The target was a bacterial protein with an L,D-transpeptidase catalytic domain: MLWSELYNLVLDKLPGTSLLMDQRPFIYIDTRKQLLHWIDIDQAGNKTYSVSTASNGLGNRIDSCKTPIGIHCIKQKIGAGEPLGMVFSARQATGRVSNKTDNREEDEITSRILWLDGMEQGFNKGGDHDSSSRYIYIHGTSDEKRIGESVSAGCIRMKNTDVIDLFDQVVVNDVVIIQ

The starting design was a 94-residue minibinder: SDEIAALGLTTEQLRALIRLLDRIFKILDRIYQALRDGADAVEAQMGDGDDELEFLYNIYELAMKIVYQFIQFVRRLRRQARRQLRAQEEAEAQ

Computed backbone of the complex, before any changes:
């Protein structure tokens, strides 16, 4: 999909956004292909990363274990300056770096957290379908071998180097589109 | 037009400019997050119908818009500097 087509889609859902006027970069997550695109107006800065979204598919309801869809933004960035593989619990760095030498893999939230907020009231924001209160993140994972497969419980998992690279590109309130 | 290309910078100068722009971006990102945190704290208390809190929230929101626009400006300059550096490095490799 062309950048201009994605931009017009966002404008139709959020009239009056400055995204079109400023041509700001944004995140587009293609759950069918399990790809996350960082899209910039000049295209020279465009980046594509493999992701893992929910095995249960797409859905906005609380407790569905599905990846929410629609227009979101970055609510909060957590983990700046932490080493690659730093394990997080309840959005706090634990002080332990994930060990990947074990064949037994327990998924852990690692490296960086981008906490998402829905921007579409009544669809992915508010009530029992509120992405923020569901703790939907883009985050690093201790289970990098399965990136590219739909194996999460709702969050968007990334390889640790990729999420660190993305984290350094984005700011709070940057737009995230999930489809 | 590309403001960075017009400056005629050397590859070393472009690398220095990119490092400076990266530092500025990180500072602005921290400022923006602090403003967002402040705005969120005010919004959480506005259920009391306090006109002073509504005014304070609007000030935070205005400041956030200004800082966010400056972030986009820094992103544009950094983008240009990186593009120019790549072009000059490719030319030097020939």
């Amino acid at each position: 999909m062309l950048w201009s087509e994605l931009y017009n889609l966002v404008l139709d859902k959020l009239p009056g956004t400055s995204l079109l006027m400023d041509q700001r970069p944004f995140i587009y997550i293609d759950t069918r292909k399990q790809l996350l695109h960082w899209i910039d107006i000049d295209q020279a800065g465009n980046k594509t990363y493999s992701v893992s979204t929910a095995s249960n598919g797409l859905g906005n309801r609380i407790d569905s274990c599905k990846t929410p869809i629609g227009i979101h933004c970055i609510k909060q960035k957590i983990g700046a300056g932490e080493p690659l593989g730093m394990v997080f619990s309840a959005r706090q760095a634990t002080g332990r770096v994930s060990n990947k030498t074990d064949n037994r893999e327990e998924d852990e939230i690692t490296s960086r957290i981008l906490w998402l907020d829905g921007m579409e009231q009544g669809f992915n924001k508010g009530g029992d379908h509120d992405s923020s209160s569901r703790y939907i993140y883009i985050h690093g994972t201790s289970d990098e071998k399965r990136i590219g497969e739909s194996v999460s419980a709702g969050c968007i998992r990334m390889k640790n180097t990729d999420v660190i690279d993305l984290f350094d590109q984005v700011v709070v309130n940057d737009v995230v589109i999930i489809q | 037009s590309d403001e960075i290309a017009a400056l005629g910078l050397t590859t070393e100068q472009l690398r220095a400019l990119i490092r400076l722009l990266d530092r500025i971006f990180k500072i602005l990102d921290r400022i923006y997050q602090a403003l967002r945190d402040g705005a969120d704290a005010v919004e959480a208390q506005m259920g009391d119908g306090d006109d002073e809190l509504e005014f304070l929230y609007n000030i935070y929101e205005l400041a956030m818009k200004i800082v966010y626009q400056f972030i986009q400006f820094v992103r544009r300059l950094r983008r240009q500097a990186r593009r120019q550096l790549r072009a000059q490095e490719e030319a030097e490799a020939q």

The site ran from the target's Lys77, across Val171, Val172, Asn173 and Asp174, to Arg24, Pro25, Trp38 and the acidic pair Asp40 and Asp42. The binder's helix 2 faced the lysine and valines, while helix 3 reached from Val171 to the acidic pair. All structures and effects on binding here were computed, not measured. Each mutant was built on, and compared with, the best design so far (the incumbent), and every replacement was in the binder.

## Mutant 1

In p.Phe25Tyr + p.Arg36His + p.Tyr68Phe, the old Phe25 had rested on target Val171, Arg36 had grazed the site, and Tyr68 had hydrogen-bonded to target Arg24 and Asp174. This was a much poorer predicted binder, with no reliable pose. Losing the hydroxyl of Tyr68 plausibly mattered, though it was not tested alone.

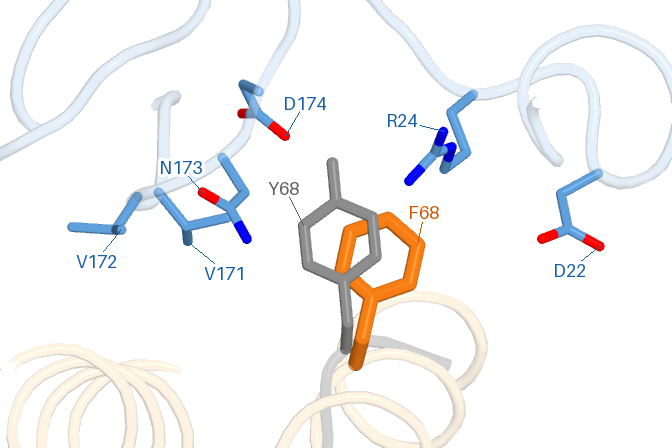
Replacement p.Tyr68Phe, overlaid on the incumbent's pose near target Arg24 and Asp174, with the old side chain gray, the new one orange and target residues blue. The close-ups each come from a single predicted structure, whose polar contacts are dashed; only those that persist from model to model count as bonds in the text.

## Mutant 2

Next, p.Thr11Asp + p.Gln72Asn changed a threonine with no steady contact and a glutamine that lay against target Arg24. The pair was expected to reduce affinity. The binder's placement became uncertain, perhaps because asparagine, one carbon shorter, reached the arginine less easily.

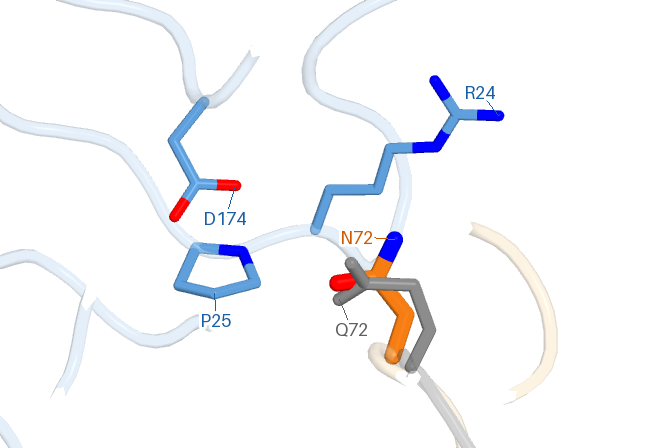
Replacement p.Gln72Asn with target Arg24, Pro25 and Asp174.

## Mutant 3

With p.Arg75Gly + p.Arg83Gly, two helix 3 side chains were removed. Arg75 had touched target Pro25 and Trp38, hydrogen-bonded to the Gln169 backbone and formed a salt bridge with Asp174, while Arg83 had paired with target Asp42. Predicted affinity fell sharply, and no dependable pose emerged. Glycine could supply none of those side-chain contacts and may also have destabilized the helix.

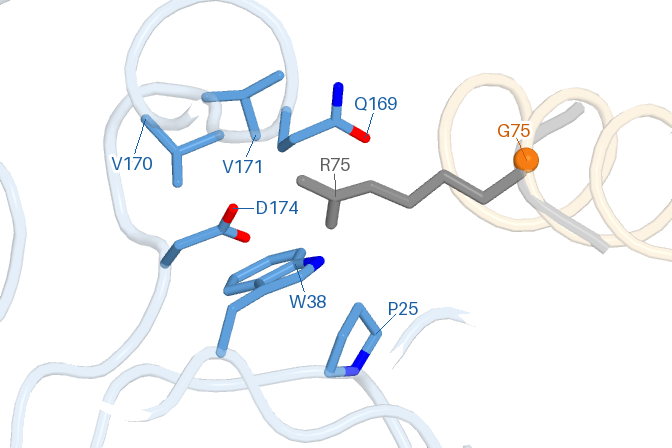
Replacement p.Arg75Gly, overlaid on the incumbent's pose near target Pro25, Trp38 and Asp174.

## Mutant 4

The combination p.Gln69Asn + p.Gln72Asn shortened both the contact-free Gln69 and Gln72, which leaned on target Arg24. It was a poorer predicted binder and lacked a clear pose. Asn72 had now featured in two setbacks, possibly through lost reach or asparagine's weaker preference for helices.

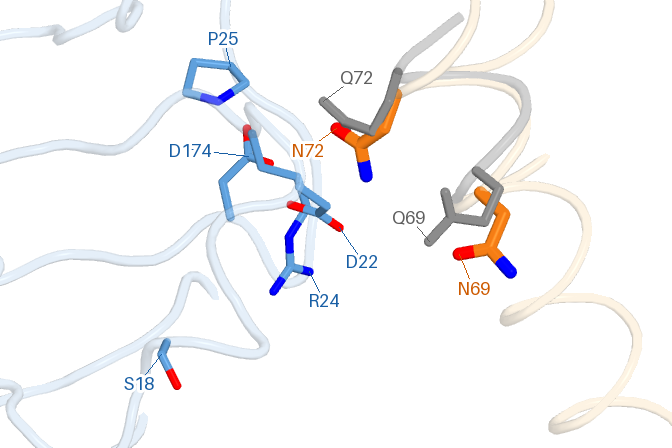
Replacements p.Gln69Asn and p.Gln72Asn with target Asp22, Arg24 and Pro25.

## Mutant 5

In p.Phe25Tyr + p.Gln69Arg, the only established contact involved was that of Phe25 with target Val171. The change was expected to hurt badly, and the complex could not be modelled reliably. A hydroxyl may have suited this nonpolar spot poorly, or Arg69 may have been repelled by target Arg24.

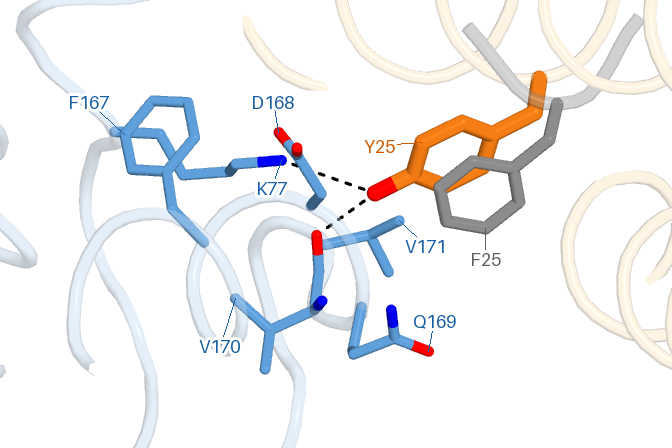
Replacement p.Phe25Tyr with target Asp168, Gln169 and Val171.

## Mutant 6

Both replacements in p.Tyr32Trp + p.Arg75Lys were conservative. Tyr32 had covered target Val172 and hydrogen-bonded to Asn173, and Arg75 had linked target Gln169 and Asp174. The mutant was a far poorer predicted binder, with no settled pose. Lysine kept the charge but lacked arginine's flat, multi-donor guanidinium group, and tryptophan may have been too bulky.

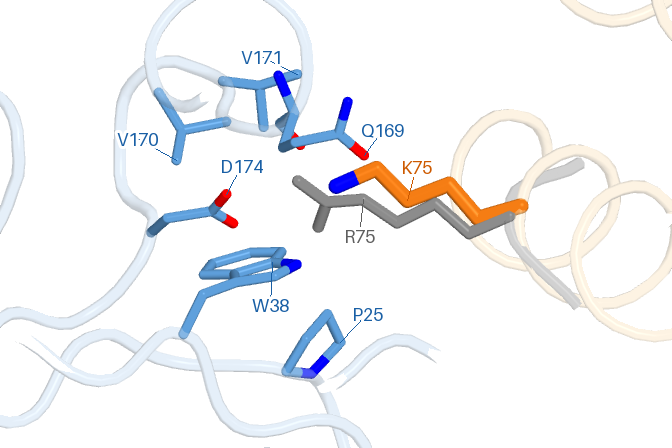
Replacement p.Arg75Lys, overlaid on the incumbent's pose near target Gln169 and Asp174.

## Mutant 7

Neither helix 3 residue changed by p.Met64Gln + p.Phe73Ile had touched the target consistently. The pair was expected to enhance affinity greatly and became the incumbent.

The new side chains made no steady contact either. Elsewhere, binder Lys26 gained a salt bridge to target Asp168, and binder Asp29 packed against target Lys77. Binder Tyr68 lost its hydrogen bond to target Asp174, while binder Gln72 and Arg75 came away from target Arg24 and Trp38, respectively. These contacts did not explain so large a gain.

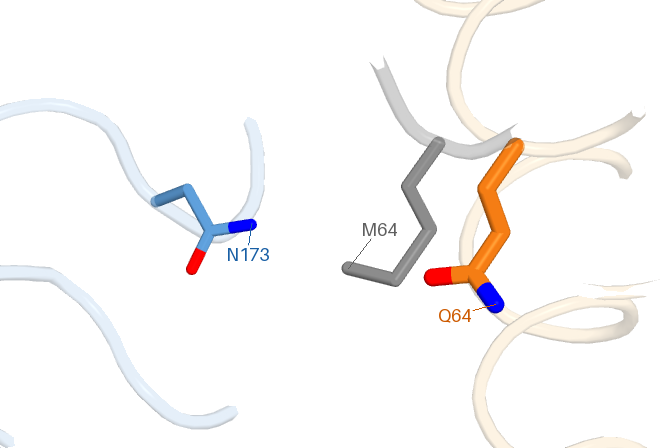
Replacement p.Met64Gln with target Asn173.

## Mutant 8

Helix 3 received p.Tyr68Asp + p.Arg79Val + p.Arg82Thr. Tyr68 had contacted target Arg24 and Val171, Arg79 had formed a salt bridge with target Asp40, and Arg82 had brushed target Gln169. Predicted binding dropped steeply, leaving no trustworthy pose. Losing both an aromatic ring and positive charge facing the acidic patch was a likely cause.

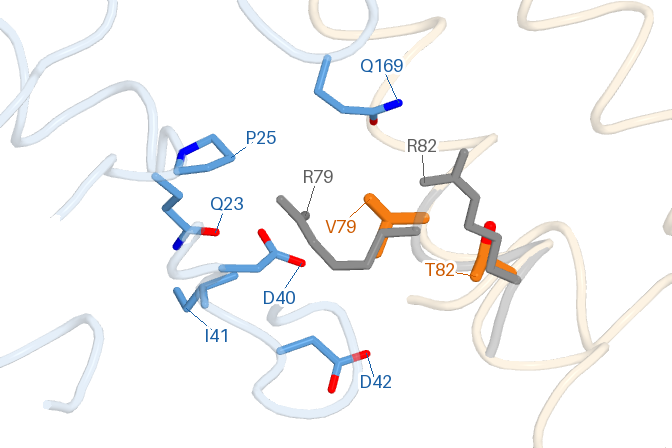
Replacements p.Arg79Val and p.Arg82Thr, overlaid on the incumbent's pose near target Asp40, Asp42 and Gln169.

## Mutant 9

On helix 2, p.Phe25Leu + p.Gln33Arg replaced a ring lying against target Gln169 and Val171 and a glutamine just reaching target Lys77 and Val172. This was expected to reduce affinity severely, and the pose was unresolved. Arg33 may have brought positive charge too near that lysine, but its effect could not be separated from that of Leu25.

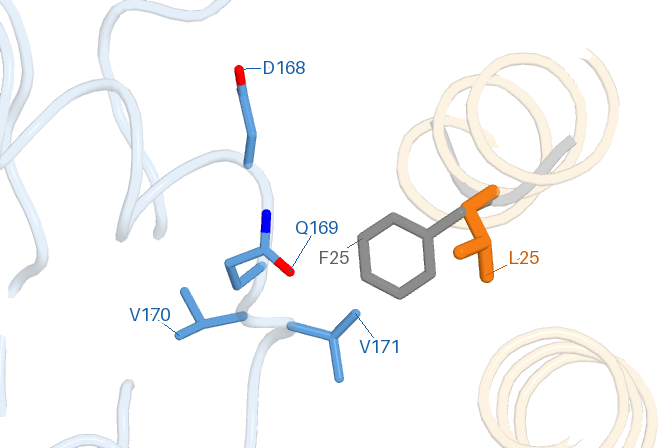
Replacement p.Phe25Leu, overlaid on the incumbent's pose near target Gln169 and Val171.

## Mutant 10

In p.Asp22Asn + p.Phe25Ile, binder Asp22 had no regular partner, while Phe25 still lay against target Gln169 and Val171. The result was a better predicted binder and was carried forward.

Ile25 only skimmed target Val171, and Asn22 stayed clear. Binder Asp29 gained a hydrogen bond to the target's Val172 backbone, and binder Tyr32 and Gln33 settled against target Asn173 and Val172, respectively. The salt bridge from binder Lys26 disappeared, as did the packing of Asp29 on target Lys77. Helix 2 may have seated better, though neither replacement could be credited alone.

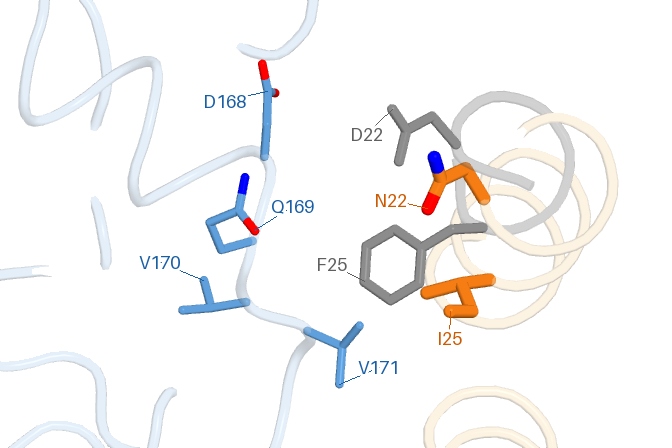
Replacements p.Asp22Asn and p.Phe25Ile with target Asp168, Gln169 and Val171.

## Mutant 11

Three charges changed in p.Tyr32Glu + p.Gln69Lys + p.Arg86Leu. Tyr32 had covered target Val172 and Asn173, Gln69 had grazed target Asp22, and Arg86 had paired with target Asp42. The set was expected to hurt considerably and yielded no convincing pose. A carboxylate against valine and a lost salt bridge were both plausible costs.

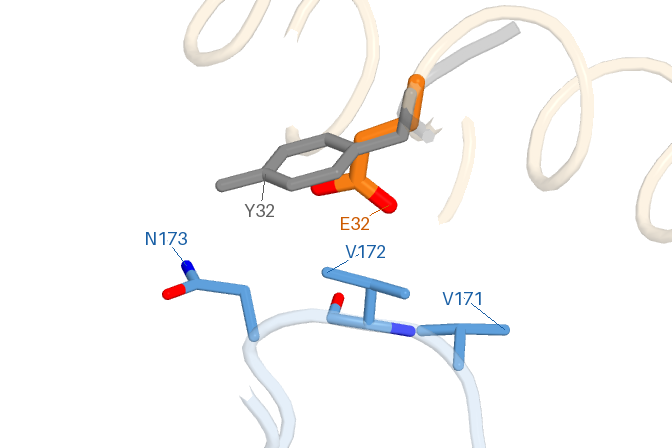
Replacement p.Tyr32Glu, overlaid on the incumbent's pose near target Val172 and Asn173.

## Mutant 12

Before p.Arg75Thr + p.Arg83His, Arg75 had contacted target Pro25, Trp38, Gln169, Val171 and Asp174, whereas Arg83 had scarcely reached target Asp42. The mutant was a much poorer predicted binder.

Thr75 hydrogen-bonded to target Arg24 instead, and His83 made no lasting contact. Binder Tyr68 and Ile71 both left target Val171, and binder Arg78 came close to the like-charged target Arg24. This suggested that Arg75 had helped hold helix 3 in position.

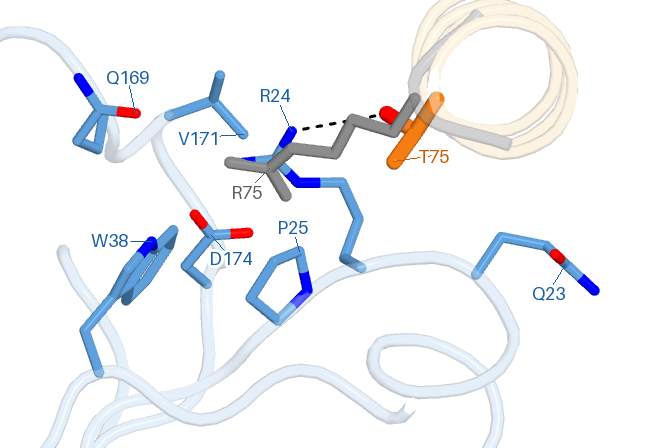
Replacement p.Arg75Thr with target Arg24, Pro25 and Asp174.

## Mutant 13

The pair p.Arg36Met + p.Ile71Leu altered an arginine hydrogen-bonded to the target's Lys75 backbone and an isoleucine resting on target Val171. A large loss of affinity was predicted, with no firm placement. Methionine could not donate that hydrogen bond, and leucine's different branching may have fitted the valine less well.

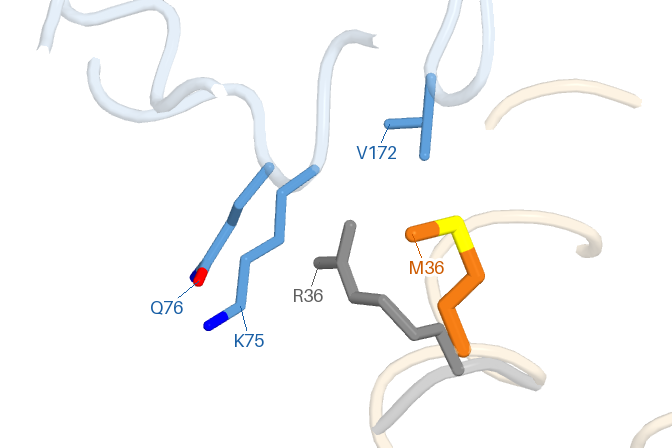
Replacement p.Arg36Met, overlaid on the incumbent's pose near target Lys75, Gln76 and Val172.

## Mutant 14

Of the residues changed by p.Lys26Arg + p.Tyr32Leu + p.Asp37Gln, only Tyr32 had steady contacts, with target Val172 and Asn173. The combination was expected to help greatly and took over as the incumbent.

Leu32 kept the Val172 contact, Gln37 brushed target Gln76, and Arg26 stayed free. Binder Arg36 now packed against target Val172, and both it and binder Gln64 hydrogen-bonded to target Asn173. The compact leucine may have preserved nonpolar packing while making room for these polar partners, although the other replacements could have contributed.

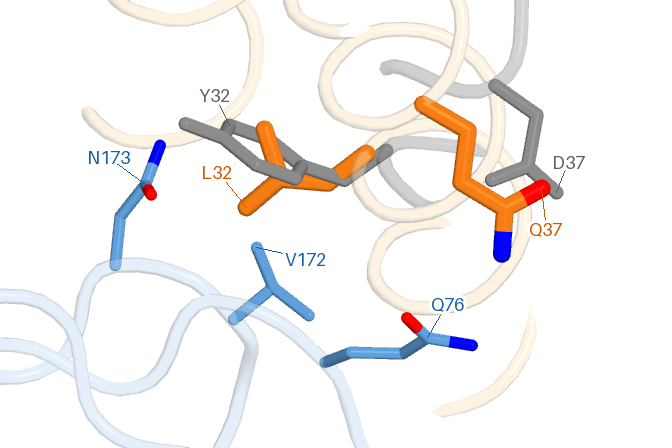
Replacements p.Tyr32Leu and p.Asp37Gln with target Gln76, Val172 and Asn173.

## Mutant 15

In p.Tyr68Ile + p.Arg79Gln, the outgoing tyrosine had spanned target Arg24, Val171 and Asn173 and hydrogen-bonded to Asp174, while the arginine had paired with target Asp40. Modelled binding was far weaker, and the pose was uncertain. Isoleucine lacked the ring and hydroxyl and glutamine lacked the charge, so either could have been responsible.

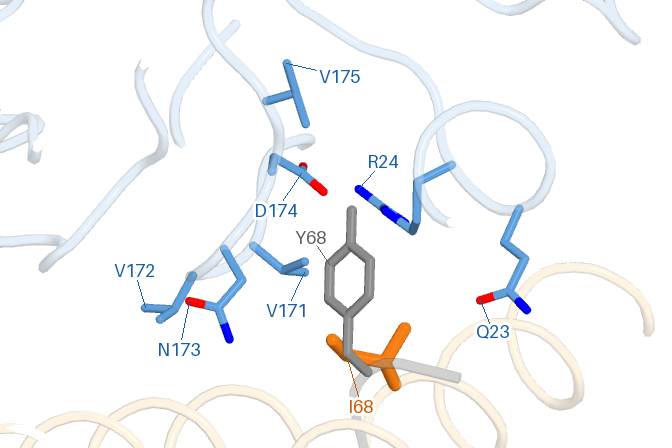
Replacement p.Tyr68Ile with target Arg24, Val171, Asn173 and Asp174.

## Mutant 16

With p.Ile25Phe + p.Asp29Ala, position 25, then only skimming target Val171, reverted to phenylalanine. Asp29 had formed a salt bridge with target Lys77, touched Val171 and hydrogen-bonded to the Val172 backbone. The changes were expected to reduce affinity sharply.

The binder shifted, placing Phe25 on target Asp22 and Ala29 on target Leu19, and binder Arg79 and Arg86 lost target Asp42. Since earlier incumbents had held the site with Phe25, losing the Asp29 carboxylate seemed the likelier cause.

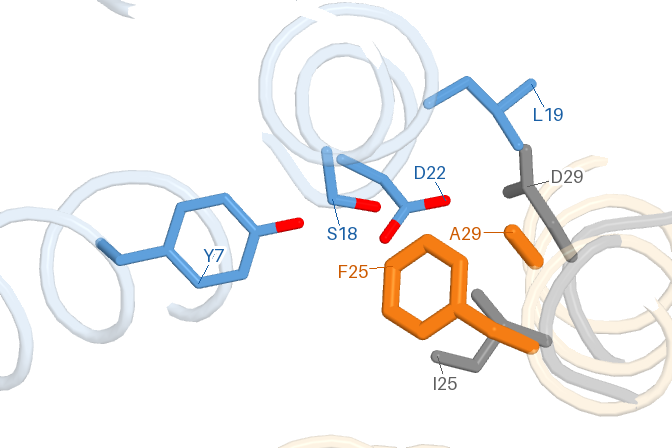
Replacements p.Ile25Phe and p.Asp29Ala near target Leu19 and Asp22, with the old binder overlaid on the new pose.

## Mutant 17

The combination p.Tyr68Glu + p.Arg86Phe replaced the tyrosine hydrogen-bonded to target Asp174 and the arginine paired with target Asp42. It was a far poorer predicted binder, without a credible pose. Glutamate may have been repelled by that same Asp174, and phenylalanine could not form a salt bridge.

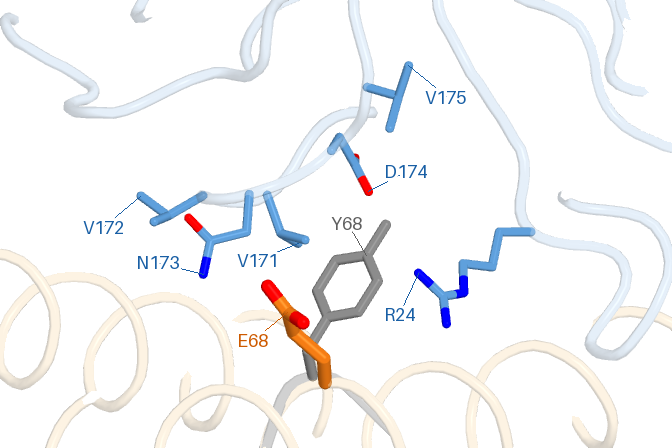
Replacement p.Tyr68Glu, overlaid on the incumbent's pose near target Arg24, Val171 and Asp174.

## What the predictions favored

The best design was mutant 14, a far better predicted binder than the start, with a confidently modelled interface. It carried p.Asp22Asn + p.Phe25Ile + p.Lys26Arg + p.Tyr32Leu + p.Asp37Gln + p.Met64Gln + p.Phe73Ile.

Its sequence was: SDEIAALGLTTEQLRALIRLLNRIIRILDRILQALRQGADAVEAQMGDGDDELEFLYNIYELAQKIVYQFIQIVRRLRRQARRQLRAQEEAEAQ

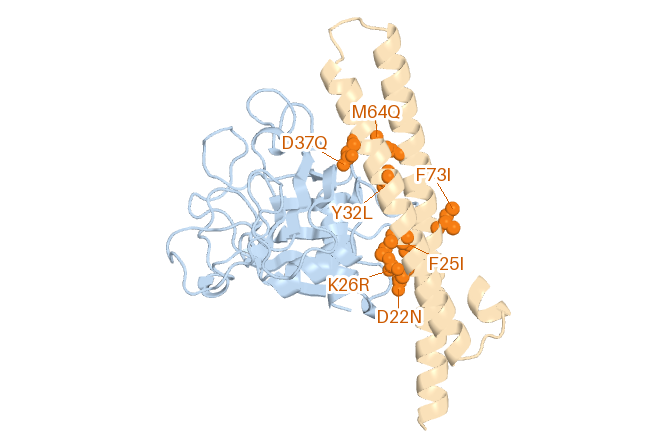
The whole final complex, with the target pale blue, the binder pale orange and side chains that differ from the start as orange spheres.

Every mutant combined replacements, so preferences at single positions remained inferences. The predictions favored nonpolar cover for the target's valines, with binder Ile71 on Val171 and binder Leu32 on Val172. Around these, they favored an acid at binder position 29 for target Lys77, binder Arg36 for target Asp117 and Asn173, and binder Gln64 as another hydrogen-bonding partner for that asparagine.

Further along helix 3, they favored Tyr68, with both ring and hydroxyl, between target Arg24 and Asp174, and Gln72 against the same arginine. Binder Arg75 linked the target's Gln169 backbone to Asp174, while binder Arg79 and Arg86 matched target Asp40 and Asp42.

The changes to avoid, on these predictions, were acids at binder positions 32 or 68, removing the Asp29 carboxylate, shortening Gln72, and replacing Tyr68 or the arginines at 36, 75, 79 and 86, even with look-alikes such as Phe68 or Lys75.